# A nanobody against a bacterial MazG domain

The starting design was a nanobody (VHH) set against a mostly helical patch on a bacterial protein containing a putative MazG NTP pyrophosphohydrolase catalytic core. All structures and binding effects described here were computed, not measured.

Target: MNKVELYKFAIERYGDEAQVNQGIEEMAELIQAINKFRRNPCAETLKGIAEEIADVEIMLEQYKIIFGATLPVNRIKSNKLQRLAERLGVKDYD

Starting design: QVQLQESGGGLVQPGGSLRLSCAASGTILGDNTTGWYRQAPGKERELVASITSYGAINYAESVEGRFTISRDNVKNTLYLQMNSLKPEDTAMYYCRDSKSGSWGQGTQVTVSS

Folding the sequences together gives this model.
Amino acid sequence: MNKVELYKFAIERYGDEAQVNQGIEEMAELIQAINKFRRNPCAETLKGIAEEIADVEIMLEQYKIIFGATLPVNRIKSNKLQRLAERLGVKDYD
Amino acid sequence: QVQLQESGGGLVQPGGSLRLSCAASGTILGDNTTGWYRQAPGKERELVASITSYGAINYAESVEGRFTISRDNVKNTLYLQMNSLKPEDTAMYYCRDSKSGSWGQGTQVTVSS
Repeated sequence: MNKVELYKFAIERYGDEAQVNQGIEEMAELIQAINKFRRNPCAETLKGIAEEIADVEIMLEQYKIIFGATLPVNRIKSNKLQRLAERLGVKDYD
Repeated sequence: QVQLQESGGGLVQPGGSLRLSCAASGTILGDNTTGWYRQAPGKERELVASITSYGAINYAESVEGRFTISRDNVKNTLYLQMNSLKPEDTAMYYCRDSKSGSWGQGTQVTVSS
């Protein structure tokens, strides 16, 4: 079972409403983790940011499946990165 | 009382087609994700296809291009059109409603020459 199959299974198992709500919670937790690190920078609070980034990334992959948005997100990101590169004067990036 | 009733299974030759139906009562299939699973003898139940309440459709890699899931919200019925059937598609097929967590009793699909 690959990652995409795992996400599809989670969405069907728990339902799209529950997974959307979980992603909202993880985004709020990331906001909190960043604030905690800025108030007290240390290895533990930095690890907290990394944990919440990972949680948010996982939920965003599920959102793309839930909303049928994988192809549009890819296209929009590509366009936005091209504009960013132009503003920065960069011709090539990976 | 949530009830899901699968139908449309049967015996078919390789390359053939079947259309499965899942009629639901006591739950509204369009209110959450609904899907089809299958279980072959000696194997674990696997997700075959699903459709979310937002209309996004997803397939297992093994059936992509051959199977089509759809949902009729007026009839409260989920469908699976299965084309180009292969012996490895032989399994008991179940529908599931994520809102209620309910399963149907299953319908047998057998693909044999």

Residues are numbered sequentially along each chain, not by an antibody scheme. The binder's CDR1 and CDR2 loops met at the target's D16, with CDR2 extending over I66 and F67 and back to K8. The target's E12 lay among CDR1, CDR3 and the binder's framework residues Y37 and L47. Each step modified the working design, the best one found up to that point.

## CDR1 and CDR2 around the target's D16

Step 1 made the change Y54->K in CDR2, where the tyrosine rested against the target's D16, I66 and F67. The predicted effect was strongly negative, and no reliable binding pose emerged. A flexible, charged lysine probably substituted poorly for a ring covering two hydrophobic residues.

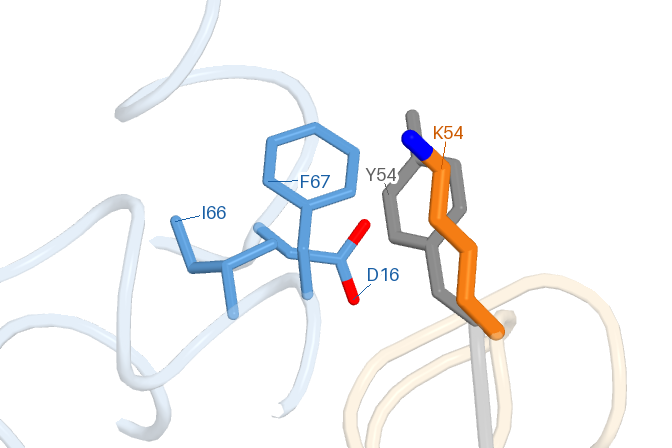
Y54->K overlaid on the earlier pose, with the old side chain gray, the new one orange and the target's D16, I66 and F67 blue. Throughout, dashed lines are the polar contacts of just the one model drawn; the text follows the consensus of the predictions, so the two can differ.

Step 2 combined N32->H and T33->F in CDR1. N32 touched the target's G15 and hydrogen-bonded to the D16 backbone, while T33 touched E12 and bonded to D16 through both backbone and side chain. The pair was expected to reduce affinity sharply, and the complex could not be modelled with confidence. Either ring may have crowded this polar site.

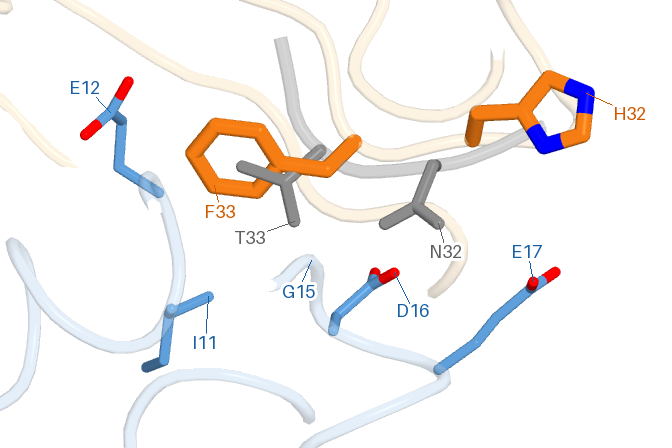
N32->H and T33->F near the target's E12, G15 and D16.

Step 3 paired G35->A in CDR1 with S53->Q in CDR2. The glycine only grazed the target's E12, and the serine hydrogen-bonded to D16. Together they had a positive predicted effect, and both entered the working design. A35 now packed against E12, and Q53 kept the bonds to D16 while also leaning on it, although the binder's Y54 lost that contact. Snugger packing may explain the gain, but neither change was tested alone.

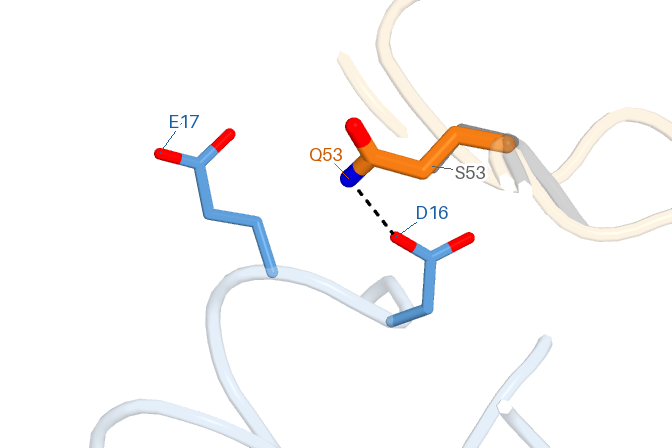
S53->Q beside the target's D16 and E17.

Step 4 shortened the new glutamine, which both bonded to and lay against the target's D16, with Q53->N. Predicted affinity fell steeply, with no dependable pose. Since the still smaller serine had been tolerated, length alone was an unlikely cause; asparagine may have held its amide at an unsuitable angle.

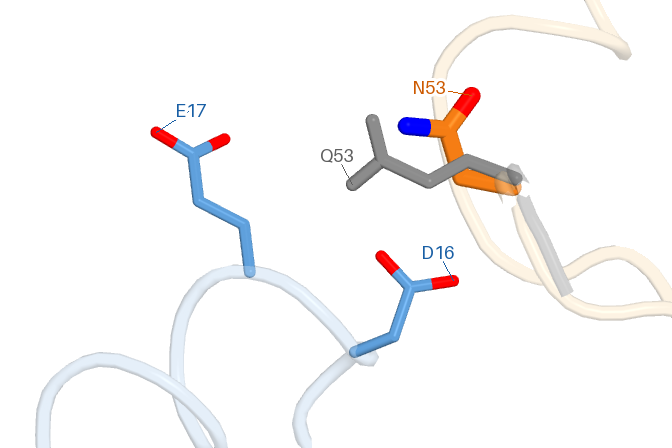
Q53->N beside the target's D16 and E17.

In step 5, T33->H replaced the threonine bridging the target's E12 and D16, and Y54->F removed the hydroxyl from the ring lying on I66 and F67. The predicted effect was severely negative, leaving the binder's placement uncertain. Losing the threonine's bond to D16 was a plausible cause, though a contribution from Y54->F could not be excluded.

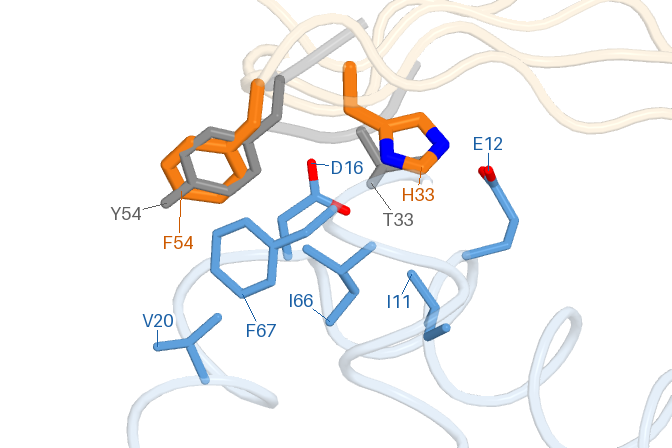
T33->H and Y54->F with the target's E12, D16, I66 and F67.

## The margins of the interface

Step 6 tried I57->R at a CDR2 position with no lasting contact with the target. The change was expected to enhance affinity and was carried forward. The arginine made no lasting contact either, so the contacts did not explain the gain.

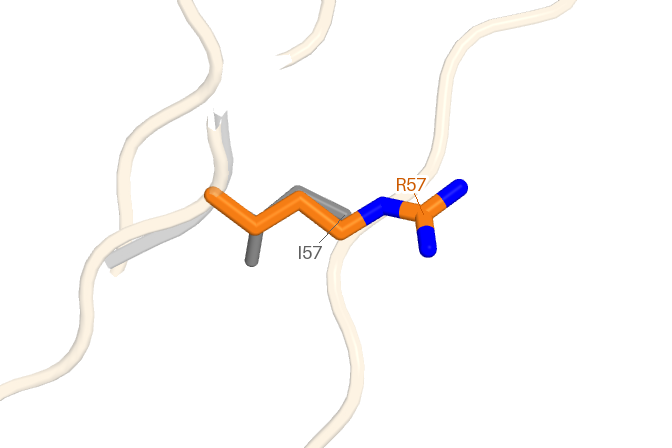
I57->R, with no target residue close enough to draw.

Step 7 introduced G30->S in CDR1, where the glycine also stood clear of the target. The predicted effect was neutral, and the working design kept glycine. The serine found no steady partner, which probably left it little to contribute.

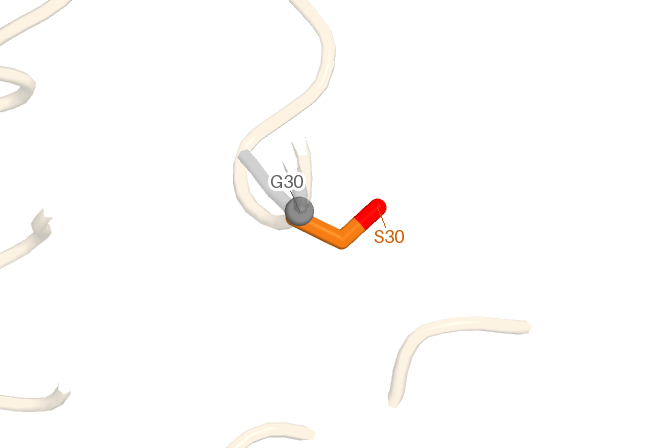
G30->S, with no target residue within drawing range.

## Across the target's K8, E12 and G15

Step 8 revisited Y54->F, over the target's I66 and F67, together with R96->E in CDR3. R96 packed against the target's E12, formed a salt bridge with it and bonded to its backbone, while lying near the like-charged R13. A large reduction in affinity was predicted, and no convincing pose was found. A glutamate facing E12 would be expected to repel it, but the two changes were not separated.

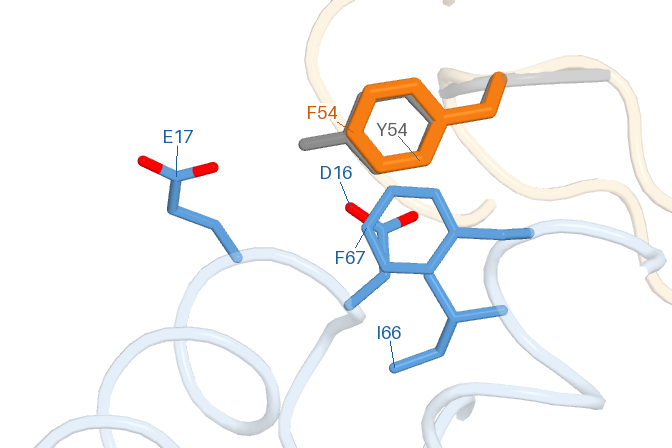
Y54->F overlaid on the earlier pose, near the target's D16, E17, I66 and F67.

Step 9 made N58->R in CDR2, where the asparagine lay against the target's K8. The predicted effect was strongly negative. The arginine touched K8 and I65 but brought its positive charge close to the lysine's. Elsewhere, the binder's T33 gained a bond to the D16 backbone and S98 lost one to E12. Repulsion from K8 probably outweighed the added packing.

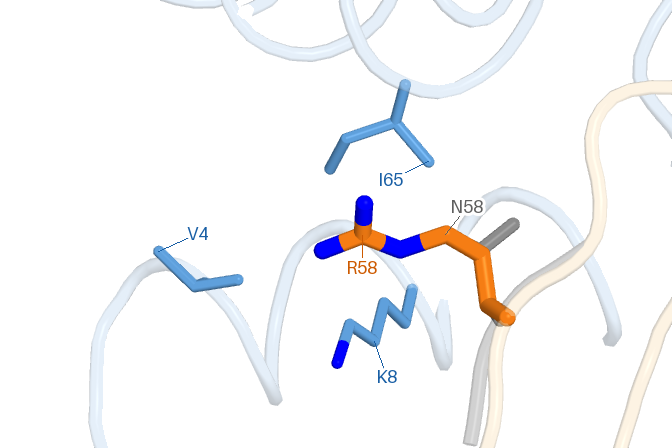
N58->R near the target's V4, K8 and I65.

Step 10 tested N32->F, replacing the amide that touched the target's G15 and bonded to the D16 backbone. This was expected to reduce affinity greatly, and it yielded no trustworthy pose. Phenylalanine cannot make that side-chain hydrogen bond and was probably too bulky so near the target's main chain.

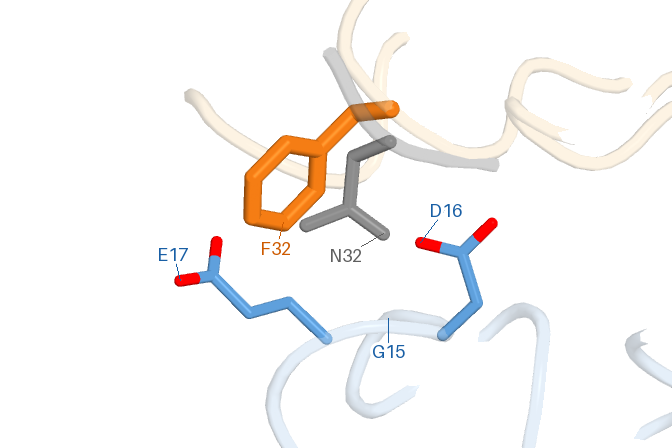
N32->F beside the target's G15, D16 and E17.

Step 11 applied S50->G to a CDR2 serine that just brushed the target's E12. The predicted effect was positive, and the glycine joined the working design. It made no steady contact itself, but the binder's A56 now packed on F67, and Y37 and L47 regained contacts with F9 and K8 that had lapsed since the start. Removing the side chain may have let the surrounding surface settle closer.

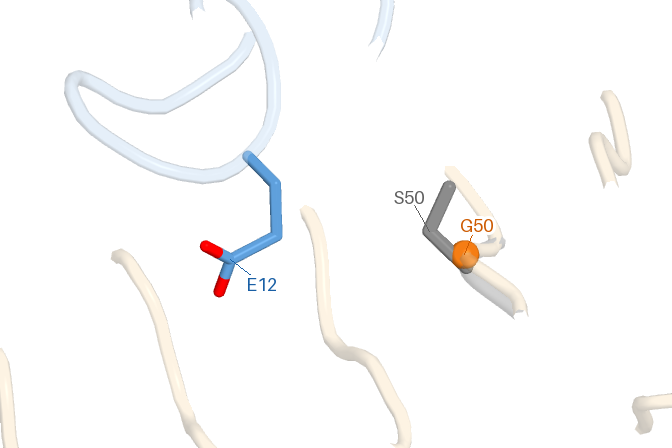
S50->G near the target's E12.

Step 12 changed the arginine salt-bridged to the target's E12, and close to R13, with R96->H. Predicted affinity was essentially unchanged, so arginine stayed. Histidine still packed against E12 and hydrogen-bonded to it. Losing the salt bridge and backbone bond may have been offset by relief from the charge of R13.

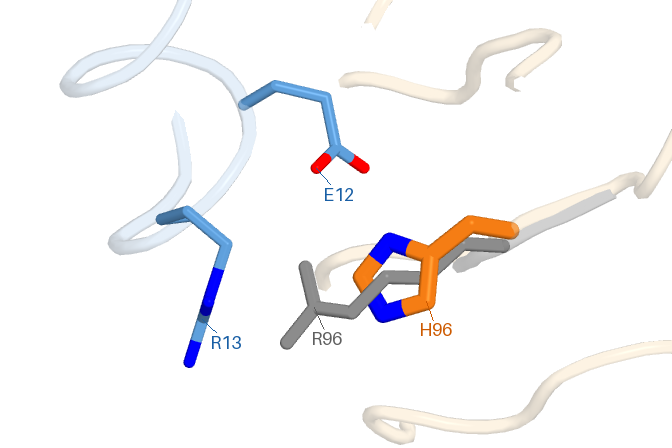
R96->H beside the target's E12 and R13.

Step 13 made S98->Y in CDR3, where serine hydrogen-bonded to both the side chain and backbone of the target's E12. The predicted effect was heavily negative, and the binder had no well-defined placement. Tyrosine also has a hydroxyl, but its ring probably carried that group too far out to serve the same partners.

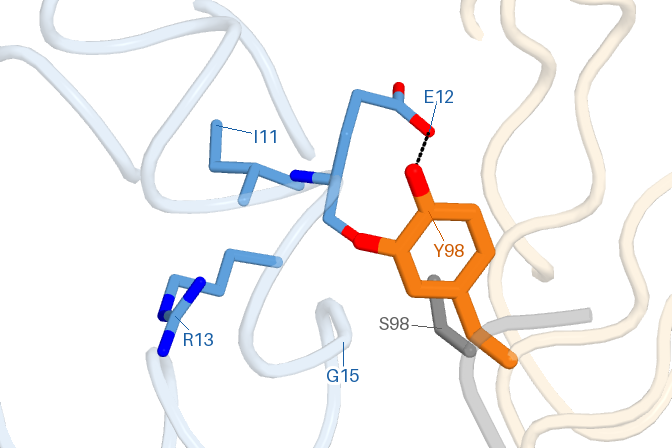
S98->Y near the target's I11, E12, R13 and G15.

## The polar cluster at the target's D16 and E17

Step 14 joined T52->V and Q53->R in CDR2. T52 touched the target's D16 and I66 and bonded to the I66 backbone, while Q53 by now bonded to E17 as well as D16. The combination was expected to reduce affinity drastically and gave no credible pose. Valine lacks threonine's hydroxyl, and arginine may have fitted poorly despite its complementary charge; either could have been responsible.

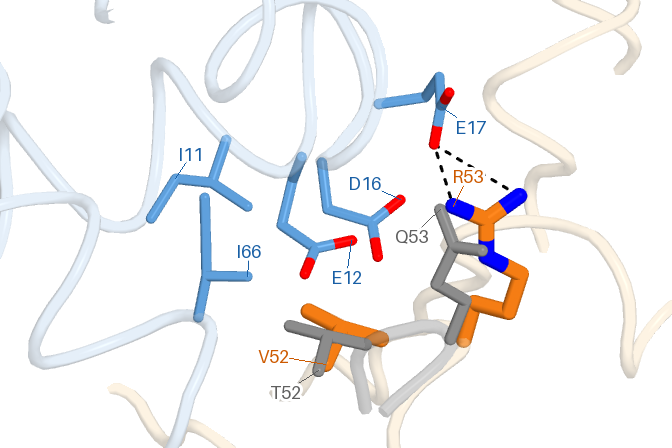
T52->V and Q53->R with the target's D16, E17 and I66.

Step 15 tried N32->D at the asparagine contacting the target's G15 and D16 backbone. The predicted effect was negligible, and the change was not retained. Aspartate preserved both contacts, although it placed a negative charge near D16. Size and hydrogen-bonding geometry seemed to matter more here than charge.

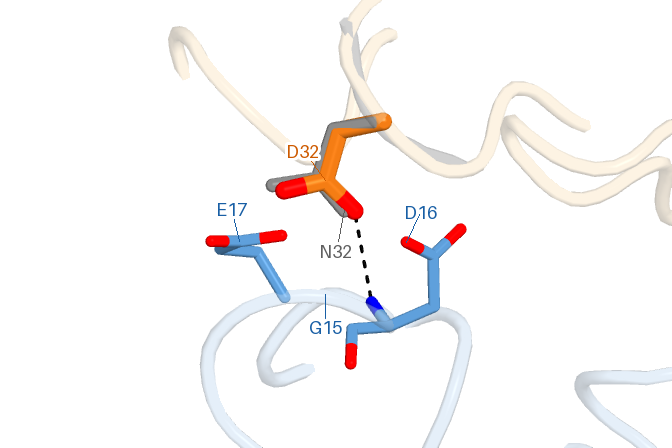
N32->D beside the target's G15, D16 and E17.

Step 16 introduced T33->Y at the threonine that touched the target's E12 and bonded to D16. A large loss of affinity was predicted. Tyrosine packed on I11 and E12 and kept the backbone bond to D16, but the side-chain bond disappeared. The binder's N32 gained a bond to the E17 backbone, while A35, Y37 and L47 lost packing on E12, F9 and K8, respectively. The ring may have propped the surfaces apart.

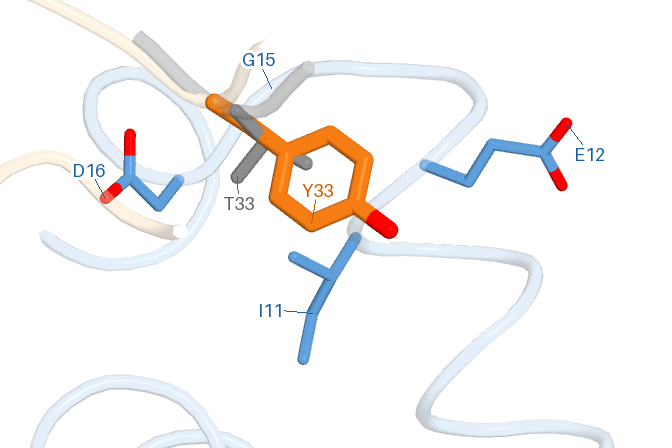
T33->Y among the target's I11, E12, G15 and D16.

Step 17 gave the same threonine, between the target's E12 and D16, the change T33->I. The predicted effect was again strongly negative, this time without a reliable pose. Isoleucine branches like threonine but is larger and has no hydroxyl. Taken with the other replacements, this suggested a need for a small hydrogen-bonding side chain.

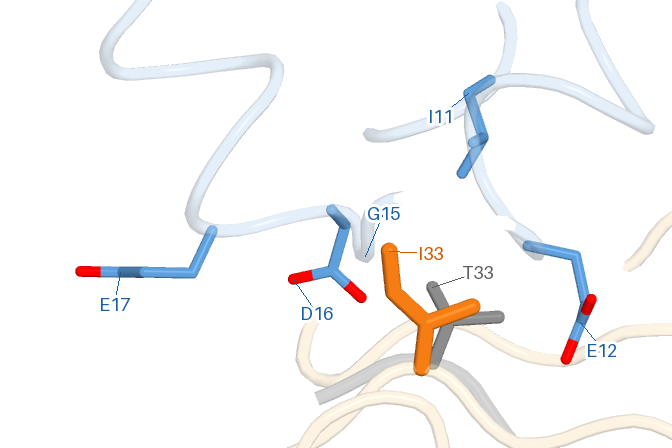
T33->I overlaid on the earlier pose, near the target's E12, G15 and D16.

## The whole interface

The best design was the one reached in step 11, carrying G35->A, S50->G, S53->Q and I57->R. Its interface was modelled with confidence, and it was expected to enhance affinity greatly over the start.

Final design: QVQLQESGGGLVQPGGSLRLSCAASGTILGDNTTAWYRQAPGKERELVAGITQYGARNYAESVEGRFTISRDNVKNTLYLQMNSLKPEDTAMYYCRDSKSGSWGQGTQVTVSS

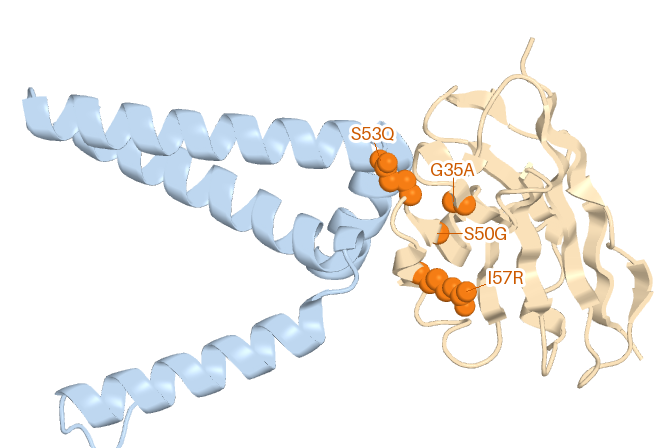
The final complex, with the target pale blue, the binder pale orange and side chains that differ from the start as orange spheres.

The predictions favored closely fitted polar groups around the target's D16 and E12. At D16, this meant asparagine or aspartate at binder position 32, threonine at 33 and glutamine at 53, the last adopted together with alanine at 35. At E12, it meant serine at 98 and arginine or histidine at 96, supported by Y37. The binder's T52 and aromatic Y54 covered the target's I66 and F67 region, and a neutral N58 suited K8. Glycine at 50 and arginine at 57 were also favored, without steady contacts of their own.

The predictions argued against bulky replacements at binder positions 32, 33 and 98, asparagine at 53, lysine at 54, and a positive charge at 58 facing the target's K8. Added packing was favored only when the existing hydrogen bonds to D16 and E12 survived.